Side-chain swaps in a minibinder against a DUF3168 protein

The target was a DUF3168 domain-containing protein from Hyphomicrobiales.

Target sequence: MTSPSLALQKLVYARLVNSAEVTALVSRDFILDRSGRPTAFPCIIIGEGYGNLGTYWYEGNHHDELFSDLHIWTAEPSTVEVKEIAHAIRLALRGYPWSAPGYTCHDLSVAGETFMRDPDGLHAHGVVSVRAILQERASA

Starting binder sequence: NPLEITREEFEAFARAATEIIDALYKIVESSPGASEKDYRIVRRIYLFLRRILQRLQKRLERQ

The two are predicted to dock like this:
Amino acid sequence: MTSPSLALQKLVYARLVNSAEVTALVSRDFILDRSGRPTAFPCIIIGEGYGNLGTYWYEGNHHDELFSDLHIWTAEPSTVEVKEIAHAIRLALRGYPWSAPGYTCHDLSVAGETFMRDPDGLHAHGVVSVRAILQERASA
Amino acid sequence: NPLEITREEFEAFARAATEIIDALYKIVESSPGASEKDYRIVRRIYLFLRRILQRLQKRLERQ
């Protein structure tokens, strides 16, 4: 059984790489699930998730609230490009339906955005916080 | 106390709410004319029911 955190990561990754808006701004090769600072720009790095697991409603029915941070890095002095990429991410995540094998996704949204310039004055960084509600489904 | 709920009552309501939401998703998923608007309506109903269930669960735990 895929964990709810892994299911969310797969859902988000698929949405980003299949989005025309996102891929016009960020190469598919630079949409990554890894730690550390980027070596290529612009990029999106899918960070570690966290969550409030399991409101147990009744036997075999758990509704998990999960969060995932998406890190955007651009190689320019302003925050213009990182904001454009964040907007493209929001568009990529909005479309219904949301598909996560083994789960029903009841909600997927951007819970918050933060933008900053790097201290070096040459890069910008954005954090797009994604919130989801996943319900584990029993096999049919 | 007539205002108290039992675990059995809470679970019966939660099961009914889940079955309603599942049925609505199936109707929308099987509709050839379904749009994001239809999914958004089901999502709003789900979020409303979830909020009520969470409040009832907290009440049950305090009894």

All structures and binding effects described here were computed, and none was measured in an experiment.

The first trial was Y46Q, and predicted binding deteriorated relative to the starting design. Tyr46, on the binder's second helix, had rested against the target's Trp57, His63, His106 and Ile133 and hydrogen-bonded to His63. The glutamine variant could not be placed reliably, so its contacts were unknown, but it probably missed the broad surface of the ring.

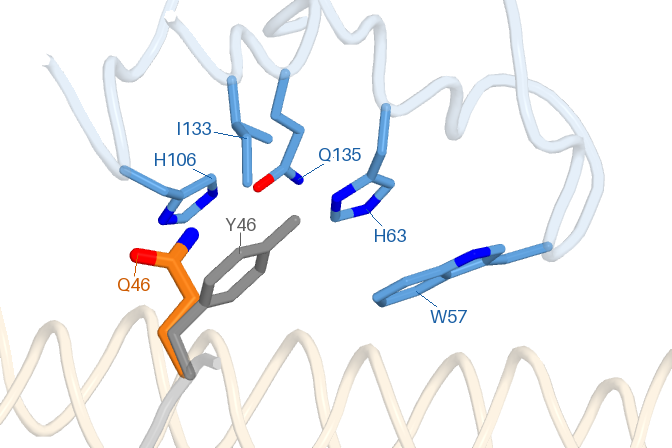
Y46Q is laid onto the starting pose near target Trp57, His63, His106 and Ile133, with the old side chain gray, the new one orange and target residues blue. Here and below, any dashes link polar atoms that lie close in one sampled model; the discussion ignores those that don't recur across predictions.

Our model suggested that R50M hindered recognition of the target. Binder Arg50, a turn further along, had touched target Trp57 and Ile133 while lying near the target's like-charged Arg131. Methionine gave no dependable binding arrangement, so removing the positive charge was apparently not enough to help.

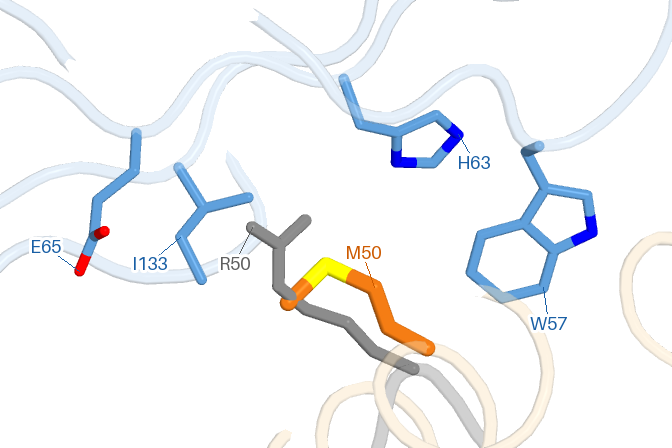
R50M is shown with target Trp57, His63, Glu65 and Ile133.

With Y46F+R50K, the binder was expected to bind less tightly. Both swaps were conservative, though phenylalanine lacks the hydroxyl that bonded to target His63. The modelled complex was uncertain, and the loss could not be assigned to either swap.

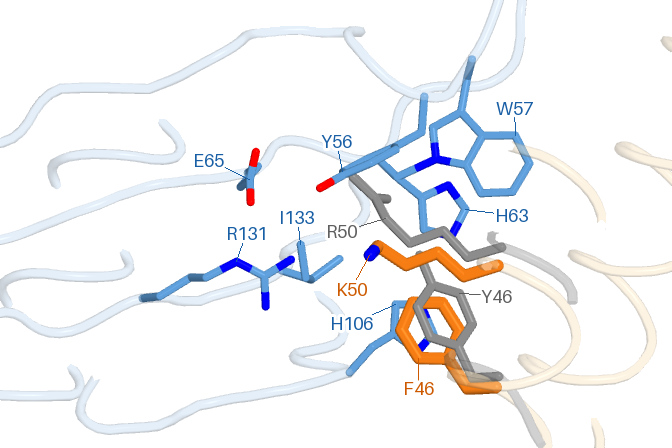
Y46F+R50K is shown with target Trp57, His63, His106, Arg131 and Ile133.

Against the target, the L53I form was predicted to perform on a par with the running best. Leucine and isoleucine both leaned on target Trp57 from the second helix, and that contact seemed indifferent to where the side chain branched. Leucine was retained.

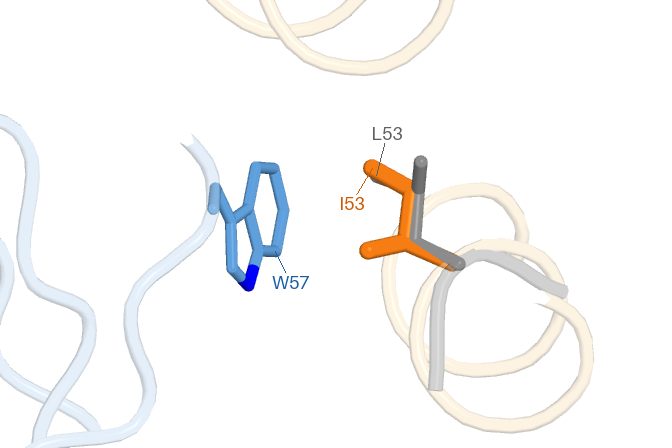
L53I is shown beside target Trp57.

As a result of Y46L, predicted affinity was lost. Leucine is hydrophobic but offers neither a flat ring nor a hydrogen bond to target His63. That was a plausible cause, although the variant's position on the target remained unresolved. The starting design stayed the running best.

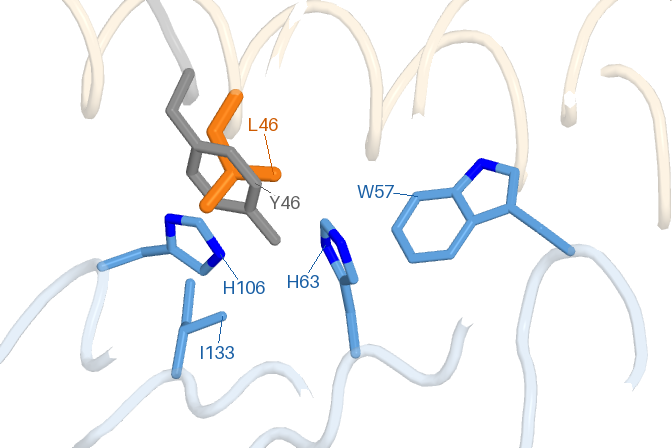
Y46L is shown with target Trp57, His63, His106 and Ile133.

For T18D, the prediction was improved binding. Thr18, on the binder's first helix, had simply lain against target Tyr58. Aspartate kept that contact, touched target Trp57, and hydrogen-bonded to target Tyr58, Asn61 and His63. A carboxylate is a good hydrogen-bond acceptor, which likely suited this polar cluster. The swap was carried forward.

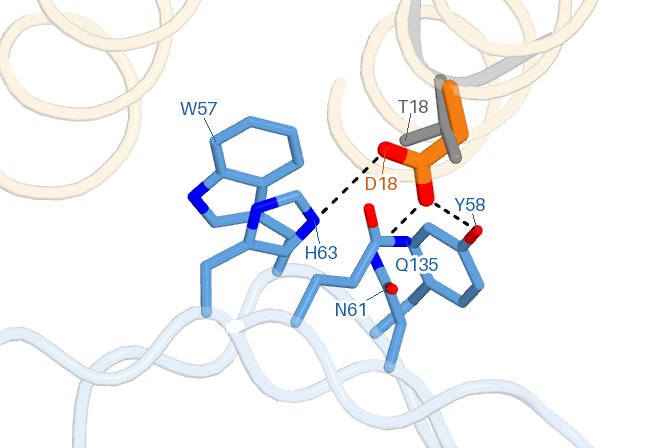
T18D is shown with target Trp57, Tyr58, Asn61 and His63.

The next trial was R50F, and computed binding improved greatly over the running best. Where arginine had met target Trp57 and Ile133, phenylalanine lay against target Thr55, Tyr56, His63, Glu65 and Ile133. Since methionine had also removed the charge near target Arg131 without benefit, the fit of the ring probably mattered more than electrostatic relief.

The first helix changed partners too. Binder Phe10 moved from target Trp57 to Tyr56, and binder Arg15 formed a salt bridge with target Glu59, although binder Glu11 also came near that negative charge. Binder Ala14 lost touch with target Trp57, and binder Asp18 lost its bond to target Asn61. The running best now carried T18D+R50F.

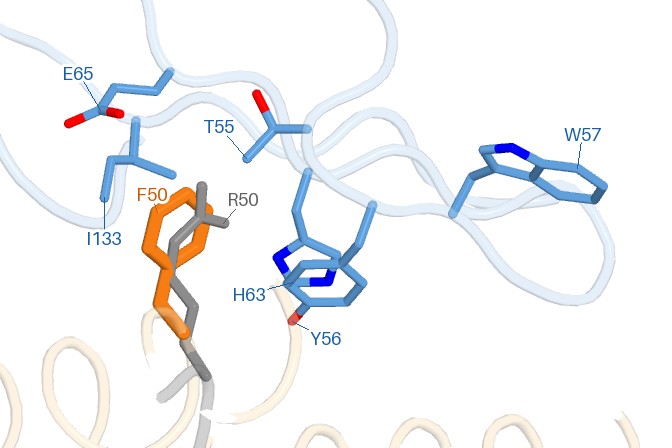
R50F is shown with target Thr55, Tyr56, Trp57, His63, Glu65 and Ile133.

Our model suggested that E11D+D18E hindered recognition. The shorter Asp11 of the binder no longer reached target Tyr58, yet stayed near target Glu59. In the running best, binder Asp18 hydrogen-bonded to target Tyr58, His63 and Gln135; glutamate dropped the His63 bond and gained a salt bridge with target Arg137. Either swap could have been responsible, and the added salt bridge did not rescue the pair.

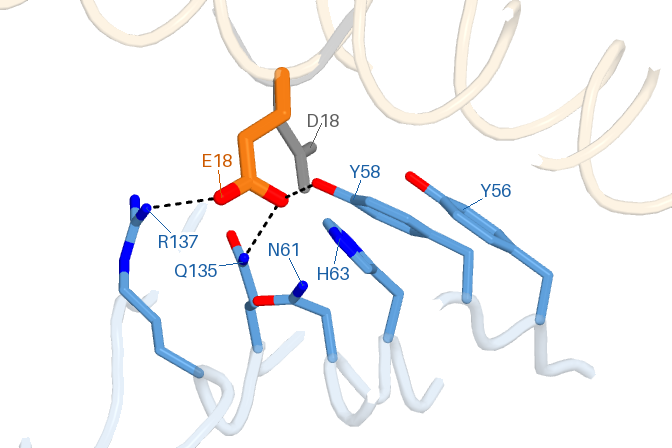
D18E is shown with target Tyr58, His63, Gln135 and Arg137.

With F50V, the binder was expected to bind far less tightly. Valine reached only target Tyr56, giving up Thr55, His63, Glu65 and Ile133. The contact of binder Leu47 with target Asp107 and the salt bridge of binder Arg51 with target Glu65 also disappeared. A short, branched side chain seemed unable to span this patch.

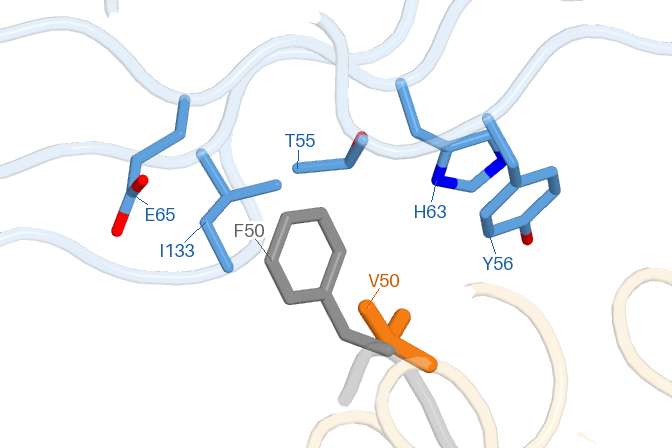
F50V is shown with target Thr55, Tyr56, His63, Glu65 and Ile133.

The F50Y form performed on a par with the running best in the predictions. Tyrosine remained against target Tyr56 and Ile133 and hydrogen-bonded to Thr55, but no longer touched His63 or Glu65, and binder Arg51 lost its salt bridge. The gains and losses may have cancelled, and the running best was unchanged.

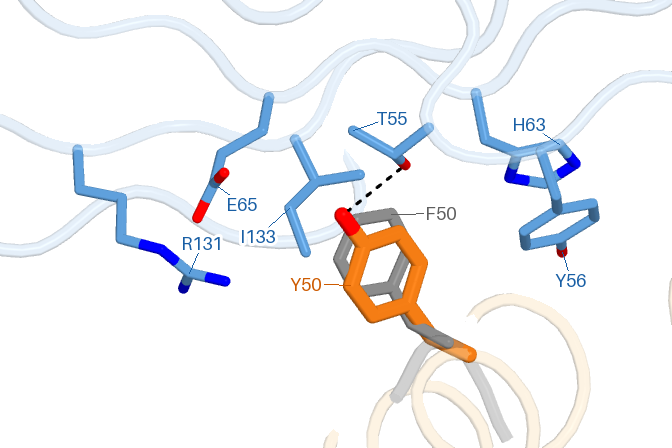
F50Y is shown with target Thr55, Tyr56, His63, Glu65 and Ile133.

As a result of E29Y, modelled affinity fell. Glu29, late in the binder's first helix, had only grazed target Tyr96, whereas tyrosine settled against target Pro97. Further back along that helix, contacts shifted toward target Trp57, and binder Arg15 lost its salt bridge with target Glu59. These distant changes may have outweighed the local gain.

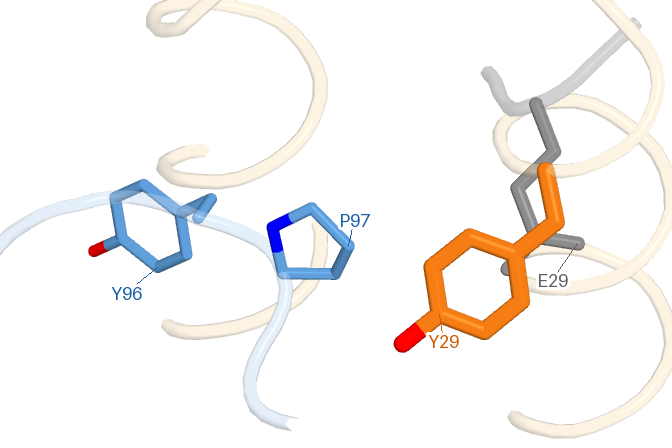
E29Y is shown with target Tyr96 and Pro97.

For F10Y+D18T, the prediction was weakened binding. Binder Tyr10 kept the contact with target Tyr56, hydrogen-bonded to its backbone and touched target Trp57. Binder Thr18 held on to target Tyr58 but lacked aspartate's bonds to His63 and Gln135. The result agreed with the earlier advantage of aspartate over threonine, though F10Y was never tried alone.

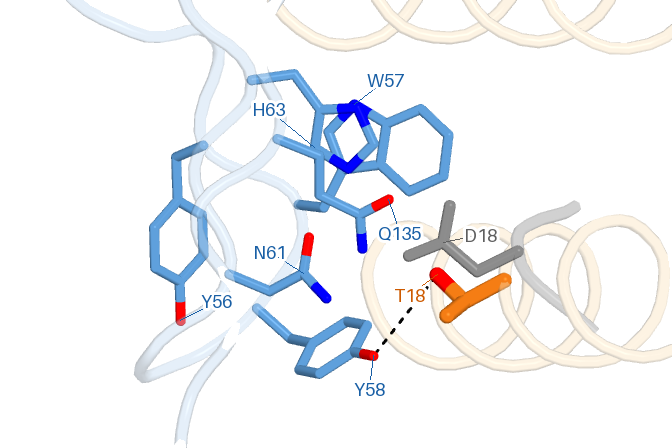
D18T is shown with target Tyr58, His63 and Gln135.

Y46L was then tried on the T18D+R50F background, and predicted binding deteriorated sharply. Tyrosine had hydrogen-bonded to target His63 and lain against His63, His106 and Ile133, of which leucine kept only His106. Binder Tyr25 also lost its packing against that histidine and bonded to its backbone instead. This supported the inference that position 46 needed more than a hydrophobic side chain.

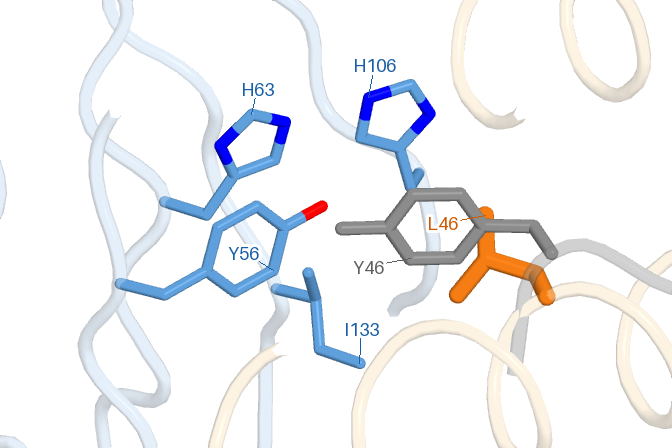
Y46L is shown with target Tyr56, His63, His106 and Ile133.

Our model suggested that A14Y+L53K severely hindered recognition. The binder's small Ala14 had sat against target Tyr58, and tyrosine extended to Tyr56 and His63 as well. At binder position 53, lysine replaced leucine's contact with target Tyr56 by a hydrogen bond to His63. Meanwhile, binder Asp18 lost its packing with target Tyr58 and its bond to Gln135. Crowding at position 14 or a charge at the hydrophobic position 53 could each have done the damage.

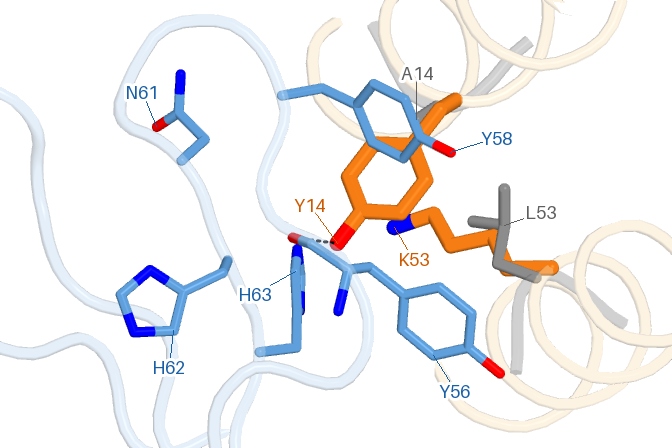
A14Y+L53K is shown with target Tyr56, Tyr58 and His63.

With R15A+R51Q, the binder was expected to bind less tightly. Binder Ala15 still touched target Tyr58 but could not pair with Glu59, and binder Gln51 made no lasting contact where arginine had paired with target Glu65. The loss of these salt bridges was a likely cause, though their shares could not be separated. T18D+R50F remained the running best.

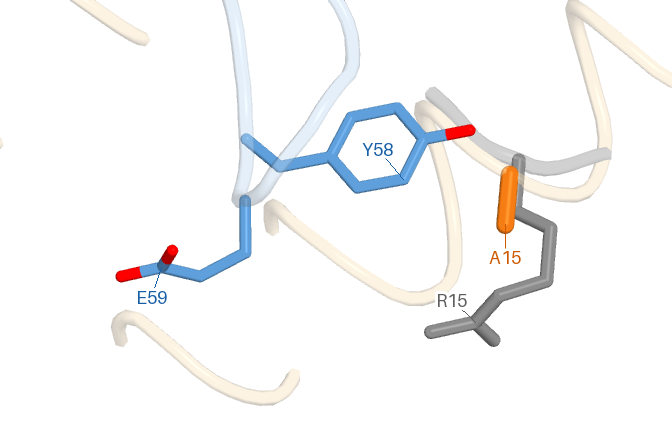
R15A is shown with target Tyr58 and Glu59.

Against the target, the Y39W+F50Y form was predicted to perform better than the running best, and both swaps were kept. Tyr39, on the binder's second helix, had contacted target Tyr96, and the larger tryptophan covered Pro97 as well. Binder Tyr50 again traded some of phenylalanine's packing for a hydrogen bond to target Thr55. Because F50Y alone had made little difference, the gain probably came from Trp39, either by itself or in concert with Tyr50.

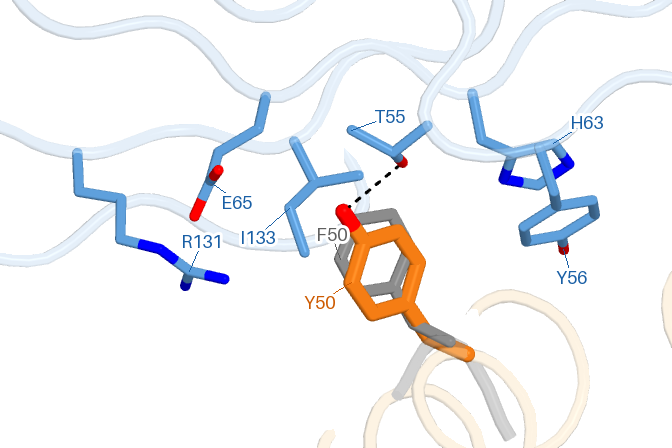
F50Y is shown with target Thr55, Tyr56, Glu65, Arg131 and Ile133.

The best design overall thus differed from the start by T18D+Y39W+R50Y. It was predicted to bind far better than the starting design, and its interface was modelled with confidence.

Final binder sequence: NPLEITREEFEAFARAADEIIDALYKIVESSPGASEKDWRIVRRIYLFLYRILQRLQKRLERQ

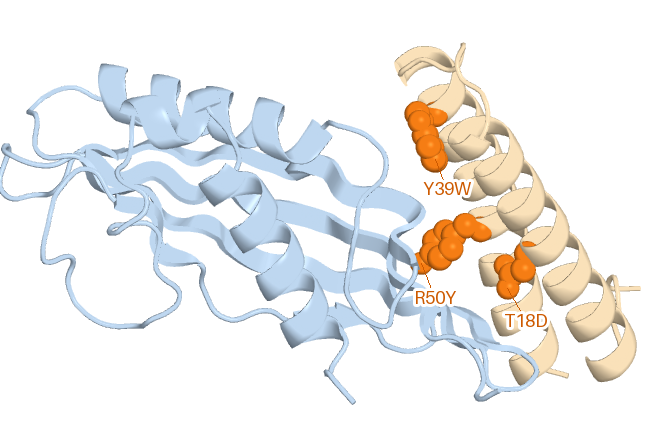
The whole final complex is shown with the target pale blue, the binder pale orange and the side chains that differ from the start as orange spheres.

For this target, the predictions favored aromatic side chains along the binder's second helix. They preferred tyrosine at 46, against target His63, His106 and Ile133, and phenylalanine or tyrosine at 50, against target Thr55, Tyr56 and Ile133. Tryptophan at 39, over target Tyr96 and Pro97, was favored at least alongside Tyr50. On the first helix they preferred aspartate at 18, hydrogen-bonding to target Tyr58, His63 and Gln135.

Paired swaps gave less certain support for keeping binder position 14 small, position 53 hydrophobic, and Arg15 opposite target Glu59. The predictions argued against nonaromatic side chains at binder positions 46 and 50, against tyrosine at 29, and more generally against adding a contact at the expense of the packing and polar bonds already made with the target's strands.